# Side-chain swaps in a minibinder against phosphoenolpyruvate–glycerone phosphotransferase

Target, from Synergistota phosphoenolpyruvate–glycerone phosphotransferase: MIGILVVCHSFKASSGIAEIALQMAGEKARVVGVGGNEEGGIGTSTGKIYEALLDLLDECDGIVILPDLGSAVLSAKAALDFLEEEQKSRVLIADAPVLEGAVMAVVEASTGSSLEKVKQVAEEAHSLKKLRV

Starting binder: GKEEAKAFARKVIREVKKGSAMDGMARSLLRILLAYEGMSPREKARQVRKVELMARGLEKQLRSPKSKLNAVDARLGRELVVKMKEFVRMARQ

Predicted starting complex, target first:
Amino acid sequence: MIGILVVCHSFKASSGIAEIALQMAGEKARVVGVGGNEEGGIGTSTGKIYEALLDLLDECDGIVILPDLGSAVLSAKAALDFLEEEQKSRVLIADAPVLEGAVMAVVEASTGSSLEKVKQVAEEAHSLKKLRV
Amino acid sequence: GKEEAKAFARKVIREVKKGSAMDGMARSLLRILLAYEGMSPREKARQVRKVELMARGLEKQLRSPKSKLNAVDARLGRELVVKMKEFVRMARQ
Repeated sequence: MIGILVVCHSFKASSGIAEIALQMAGEKARVVGVGGNEEGGIGTSTGKIYEALLDLLDECDGIVILPDLGSAVLSAKAALDFLEEEQKSRVLIADAPVLEGAVMAVVEASTGSSLEKVKQVAEEAHSLKKLRV
Repeated sequence: GKEEAKAFARKVIREVKKGSAMDGMARSLLRILLAYEGMSPREKARQVRKVELMARGLEKQLRSPKSKLNAVDARLGRELVVKMKEFVRMARQ
């Protein structure tokens, strides 16, 4: 099972995105939101991301991280540096719109797709056009 | 054990730059240790395993030639690894 980690500068934002994604994929999905700095304000925390990764790796064969902004990418990369190499090889960061990418990723993961395919599908969210549907 | 690890995590939080990787690591450890006694035996075992993995991850960073930890953070990190490993050992007795 591939887990999805949503990283936002707001915990409320990441939690809400995770909730939406879970609703779309049903109870077979594993998606978790993390966000906010260590003081509870707007920002990110390498420690919170790292802790969430350890929790998810205990349950999942791989993880796709969906960050909201570039500084969340930096925090996520820093968290990966604390993982053992075997663990790190099971974690990918997707470059995608965070909401649309998370929804597409969790739905793909729920079908039993590989880590690389889940990341690829998440990144296809860049091509979504909401007004055409 | 647990109390020594808590005290040292608080020392790390005081001495490192707020928002740094070491600040985050120490705060994560402190959160686990403060909640530990109220956990079920199964959750305690899960958290002990998590602390063990945290110690190994920090130790890996401390030994890596590509480490981005500054000298102060590296020194504190080495002692934090010792405290985490000691907590794990005691918790499994």

Every structure and binding outcome here comes from prediction, not measurement.

## Valine in place of Lys60

Problem: Should the Val60 binder be considered a gain-of-binding design?

Solution: No, predicted binding falls sharply. Lys60 hydrogen-bonds to the backbone of target Asp81 and Leu83 and forms a salt bridge with Glu85. Short, uncharged valine can do neither, which may explain why no reliable complex emerges.

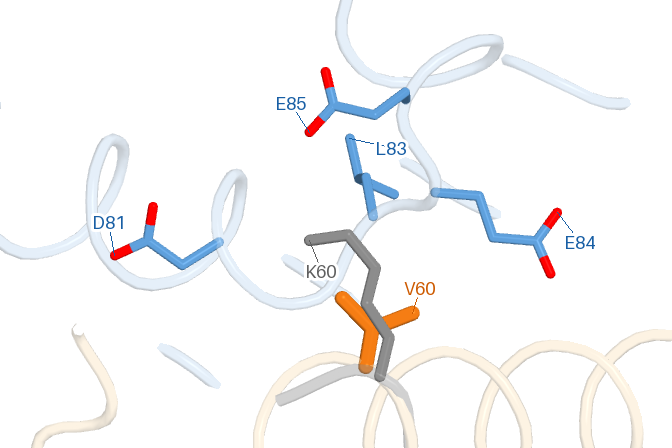
Valine (orange) in place of Lys60 (gray), with target Asp81, Leu83, Glu84 and Glu85 (blue). Each close-up shows one of several predicted models, with close polar atoms joined by dashes; the description keeps to bonds found in a majority of the models.

## Arginine in place of Lys60

Problem: Is predicted binding stronger or weaker with Arg60?

Solution: Neither; about equal. Arginine rests against target Glu84 without lysine's hydrogen bonds or salt bridge. A long, positive side chain may be enough for this acidic patch. Lys60 stays.

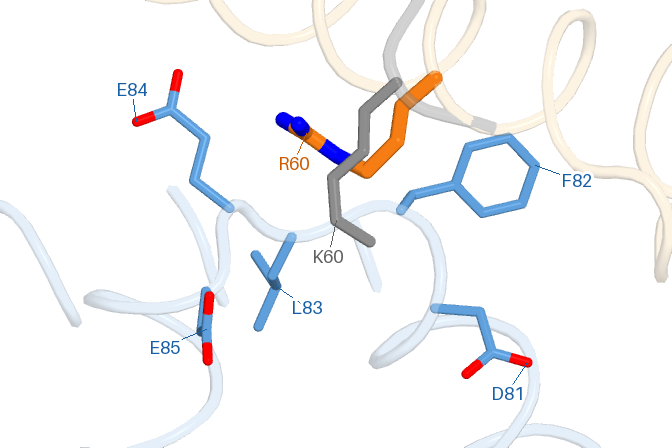
Arginine in place of Lys60, with target Asp81 through Glu85.

## Aspartate in place of Gly57

Problem: If built, would the Asp57 design be expected to beat the parent sequence, the best so far?

Solution: Probably not; it falls far short. Gly57 grazes target Tyr50 and Phe82, whereas the variant finds no dependable placement. A charged side chain probably fits poorly beside those rings.

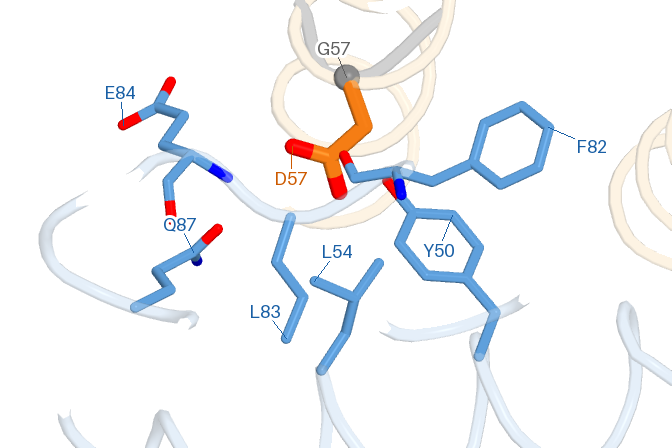
Aspartate in place of Gly57, overlaid on the parent's pose near target Tyr50 and Phe82.

## Alanine in place of Ser28

Problem: Does Ala28 strengthen predicted binding?

Solution: Yes, and it joins the parent sequence. Serine hydrogen-bonds to target Glu51 and the Gly47 backbone; alanine simply lies against Glu51. Nonpolar contact may be worth more here than hydrogen bonds that compete with water.

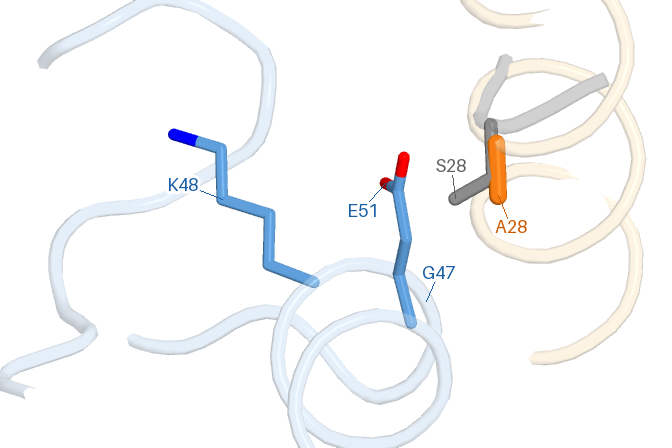
Alanine in place of Ser28, with target Gly47 and Glu51.

## Asparagine in place of Arg46

Problem: In which direction, if any, does Asn46 move predicted binding?

Solution: Downward. Arg46 only brushes target Asp58, and asparagine makes no lasting contact. Losing a positive charge near an acidic surface may cost longer-range attraction.

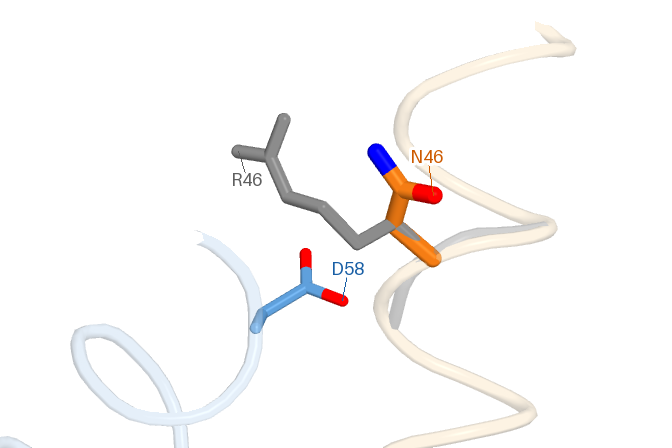
Asparagine in place of Arg46, with target Asp58.

## Methionine in place of Ala21

Problem: Does Met21 count as a gain-of-binding swap?

Solution: No, it loses predicted binding. Methionine keeps alanine's contact with target Phe82 and adds Thr46, but binder Arg56 and Gln61 lose packing against target Glu84 and Asp81. The extra bulk may shift the binder.

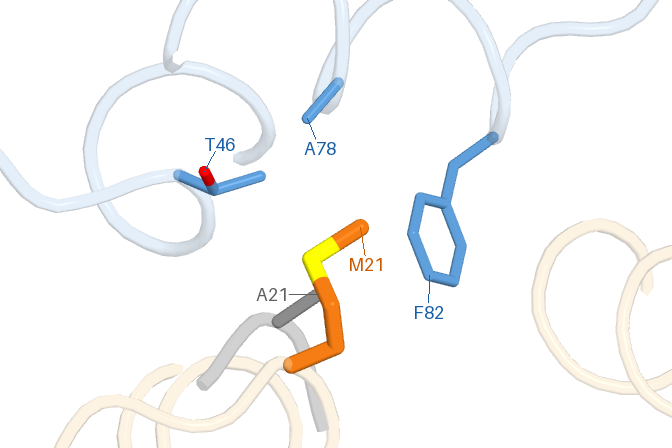
Methionine in place of Ala21, with target Thr46 and Phe82.

## Methionine in place of Arg27, arginine in place of Lys60

Problem: Which word fits this pair's predicted binding, stronger or weaker?

Solution: Neither; it is about level, and neither swap is kept. Met27 touches target Glu38, as Arg27 does. Arg60 gives up the salt bridge to target Glu85 but adds Glu84 contact and a hydrogen bond to Phe82's backbone, possibly an even trade.

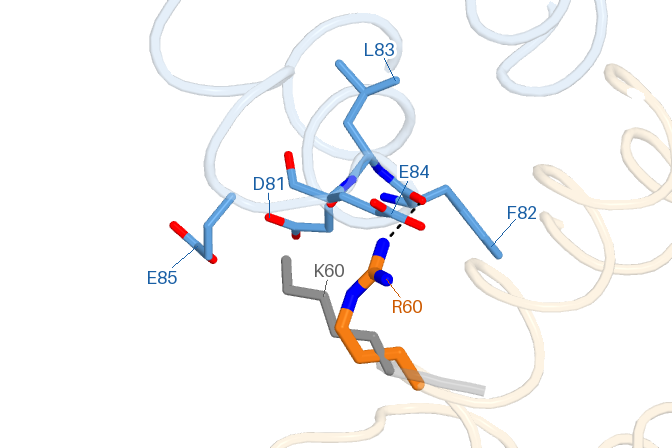
Arginine in place of Lys60, with target Asp81 through Glu85.

## Asparagine in place of Arg27

Problem: Would the Asn27 design be expected to outbind the parent sequence?

Solution: Most likely, by a wide margin, and it is carried forward. Both residues lean on target Glu38. Binder Lys60 regains a hydrogen bond to target Asp81's backbone, while some packing elsewhere disappears. These contacts do not explain so large a gain.

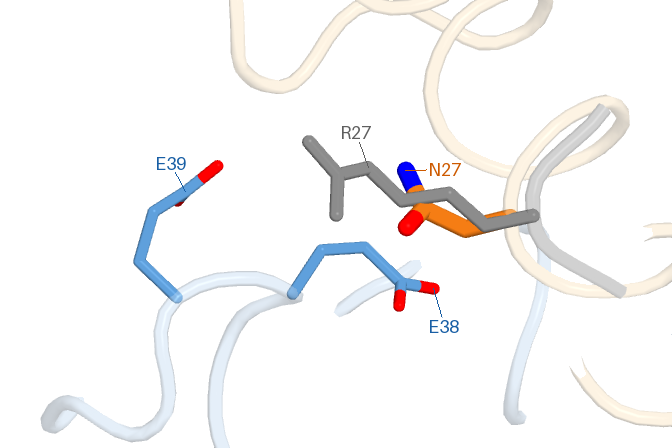
Asparagine in place of Arg27, with target Glu38 and Glu39.

## Phenylalanine in place of Asn27

Problem: Does Phe27 strengthen binding?

Solution: No, modelled binding gets weaker. Contact with target Glu38 persists, but an oily ring probably suits this acidic loop less well than a small polar amide.

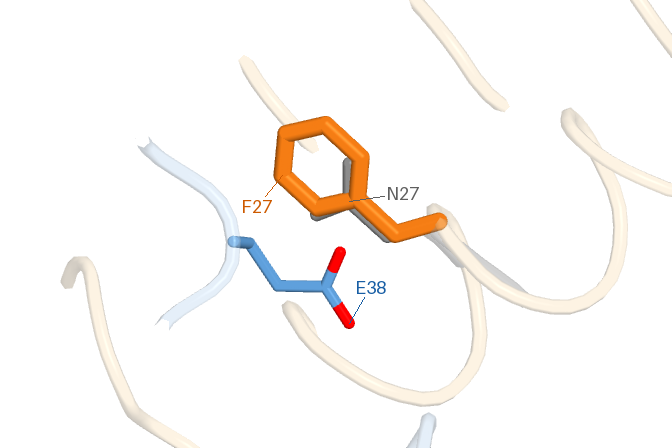
Phenylalanine in place of Asn27, with target Glu38.

## Glycine in place of Met54, proline in place of Leu58

Problem: Which way, if any, does this pair shift predicted binding?

Solution: Steeply downward. Gly54 exchanges methionine's packing against target Tyr50 for a backbone hydrogen bond. Pro58, like leucine, skims target Phe82, and also brushes Tyr50. Both newcomers tend to destabilize helices, but their effects cannot be separated here.

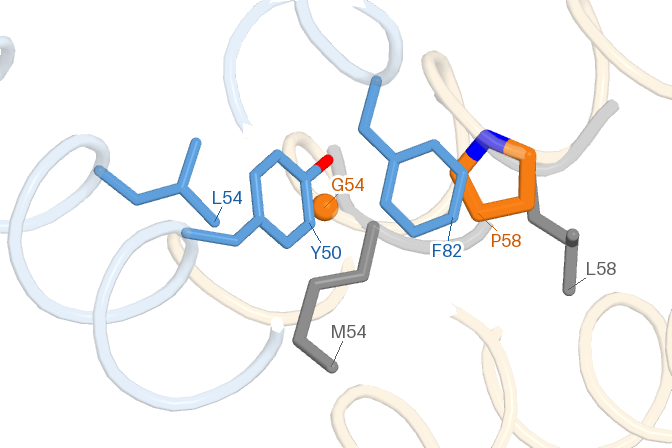
Glycine and proline in place of Met54 and Leu58, with target Tyr50, Leu54 and Phe82.

## Isoleucine in place of Val88

Problem: Is Ile88 a gain-of-binding swap?

Solution: No, it is predicted to be neutral. Neither of these similar side chains steadily touches the target, and Val88 stays.

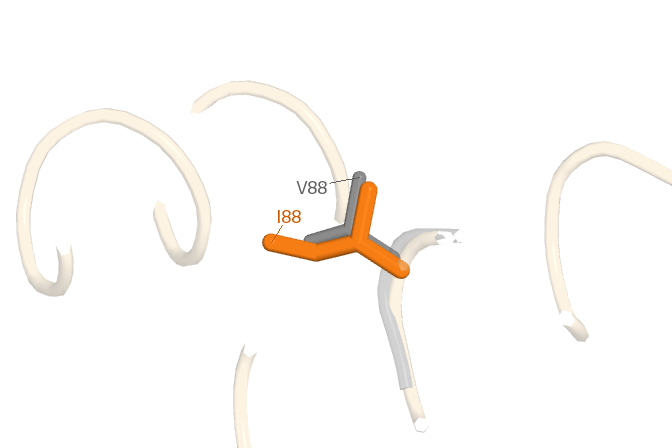
Isoleucine in place of Val88, with no target residue nearby.

## Tryptophan in place of Met54

Problem: Is computed binding stronger or weaker with Trp54?

Solution: Much weaker. Tryptophan reaches beyond target Tyr50 to Glu51 and Leu54, while binder Leu53 loses its contact with target Leu54. The large ring may crowd out its neighbour.

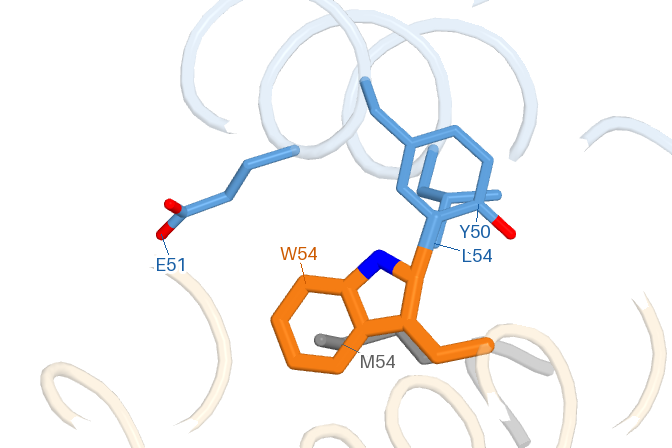
Tryptophan in place of Met54, with target Tyr50, Glu51 and Leu54.

## Lysine in place of Arg31

Problem: If built, would the Lys31 design beat the parent sequence?

Solution: Probably not; its predicted binding falls short. Arginine forms salt bridges with target Glu38 and Glu51, lysine only with Glu51. Arginine's broad, forked tip seems better at spanning them.

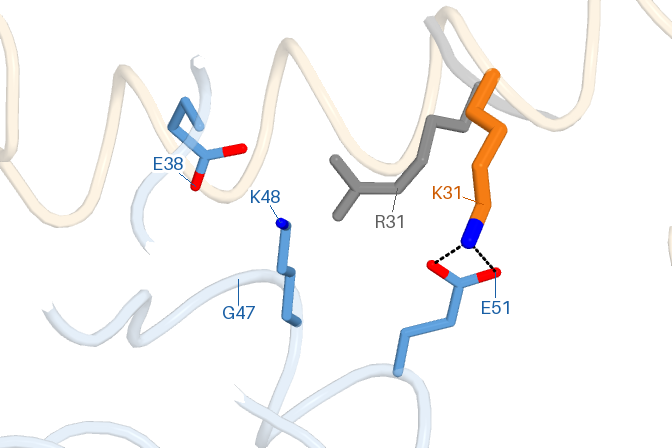
Lysine in place of Arg31, with target Glu38 and Glu51.

## Histidine in place of Asp23, tyrosine in place of Arg31

Problem: Do these swaps strengthen binding?

Solution: No, predicted binding is far weaker, with no trustworthy bound arrangement. His23 removes a negative charge near target Glu39, while Tyr31 cannot form arginine's salt bridges to target Glu38 and Glu51. The lost bridges are a plausible cause, though neither swap is tested alone.

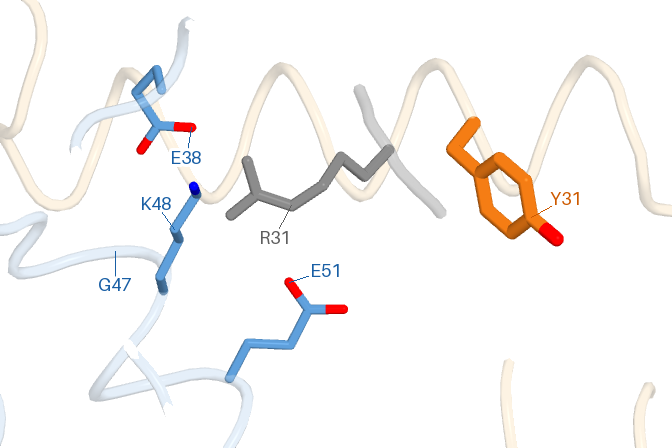
Tyrosine in place of Arg31, with target Glu38 and Glu51.

## Lysine in place of Asn27

Problem: In which direction, if any, does Lys27 take modelled binding?

Solution: Far downward. Lysine retains contact with target Glu38 and even adds a salt bridge to Glu39, so the contacts leave the loss unexplained. As with arginine, a long, positive side chain seems unsuited here.

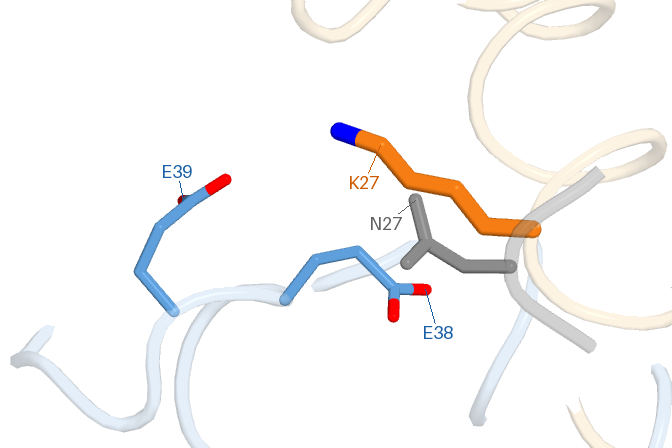
Lysine in place of Asn27, with target Glu38 and Glu39.

## Leucine in place of Ala28

Problem: Should Leu28 be considered a gain-of-binding swap?

Solution: Yes, it gains predicted binding and enters the parent sequence. Alanine by now touches target Gly47, whereas leucine reaches Tyr50 and Glu51. Binder Met54 also gains a backbone hydrogen bond to target Tyr50. The progression from serine through alanine to leucine suggests this site rewards nonpolar surface.

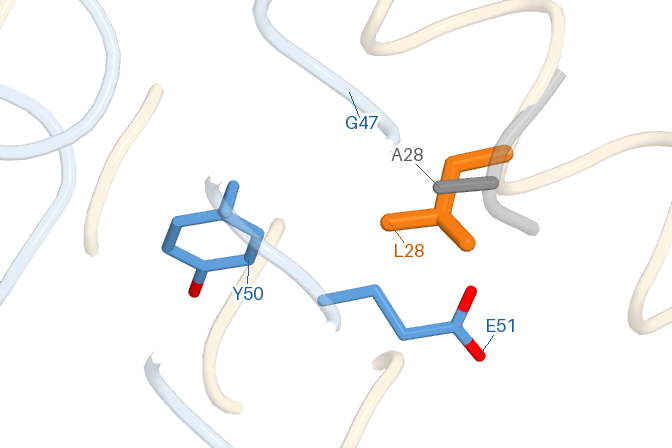
Leucine in place of Ala28, with target Gly47, Tyr50 and Glu51.

## Isoleucine in place of Leu58, lysine in place of Ala74

Problem: Is this pair's predicted binding stronger or weaker?

Solution: Stronger, and both swaps are kept. Ile58 sits against target Phe82, as the parent's leucine does, and position 74 has no stable target contact either way. Better fit or added positive charge might help, but neither swap can be credited alone.

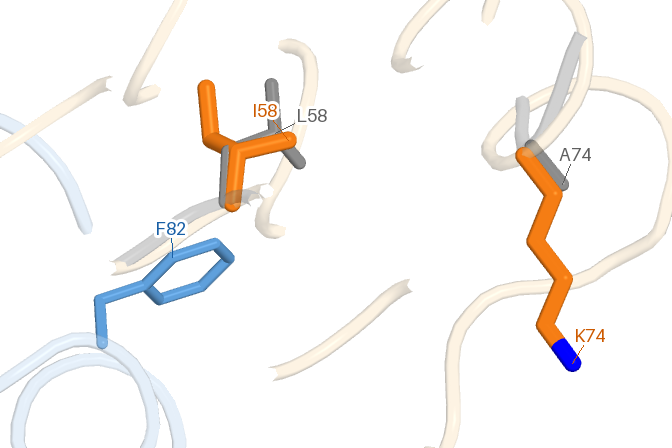
Isoleucine and lysine in place of Leu58 and Ala74, with target Phe82.

## What this target wants from a binder

The best design carries Asn27, Leu28, Ile58 and Lys74, and is predicted to bind far better than the start: GKEEAKAFARKVIREVKKGSAMDGMANLLLRILLAYEGMSPREKARQVRKVELMARGIEKQLRSPKSKLNAVDKRLGRELVVKMKEFVRMARQ

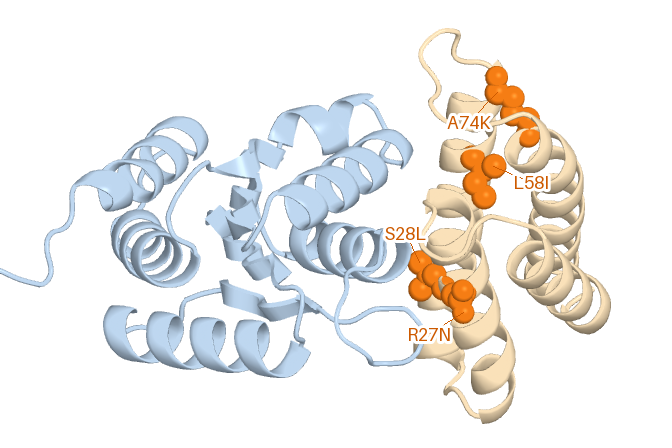
The final complex, with the target pale blue, the binder pale orange and side chains changed from the start as orange spheres.

The predictions favor a nonpolar centre over target Tyr50, Leu54 and Phe82, supplied by binder Ala21, Met25, Leu28, Leu53, Met54 and Ile58. Size matters at each site: leucine beats alanine at 28, but alanine beats methionine at 21, and methionine beats tryptophan at 54.

Around that centre, they favor positive side chains facing the target's acids. Binder Lys18, Arg31, Lys50, Arg56 and Lys60 pair with target Glu39, Glu38, Glu51/Asp55, Glu84 and Glu85, respectively. Binder position 31 prefers arginine, 60 accepts lysine or arginine, and Arg46 is worth keeping. Position 27 is the exception, doing best with small, neutral asparagine.

The predictions disfavor extra bulk at binder positions 21 and 54, aspartate at 57, valine at 60, a long positive or aromatic side chain at 27, and glycine at 54 combined with proline at 58.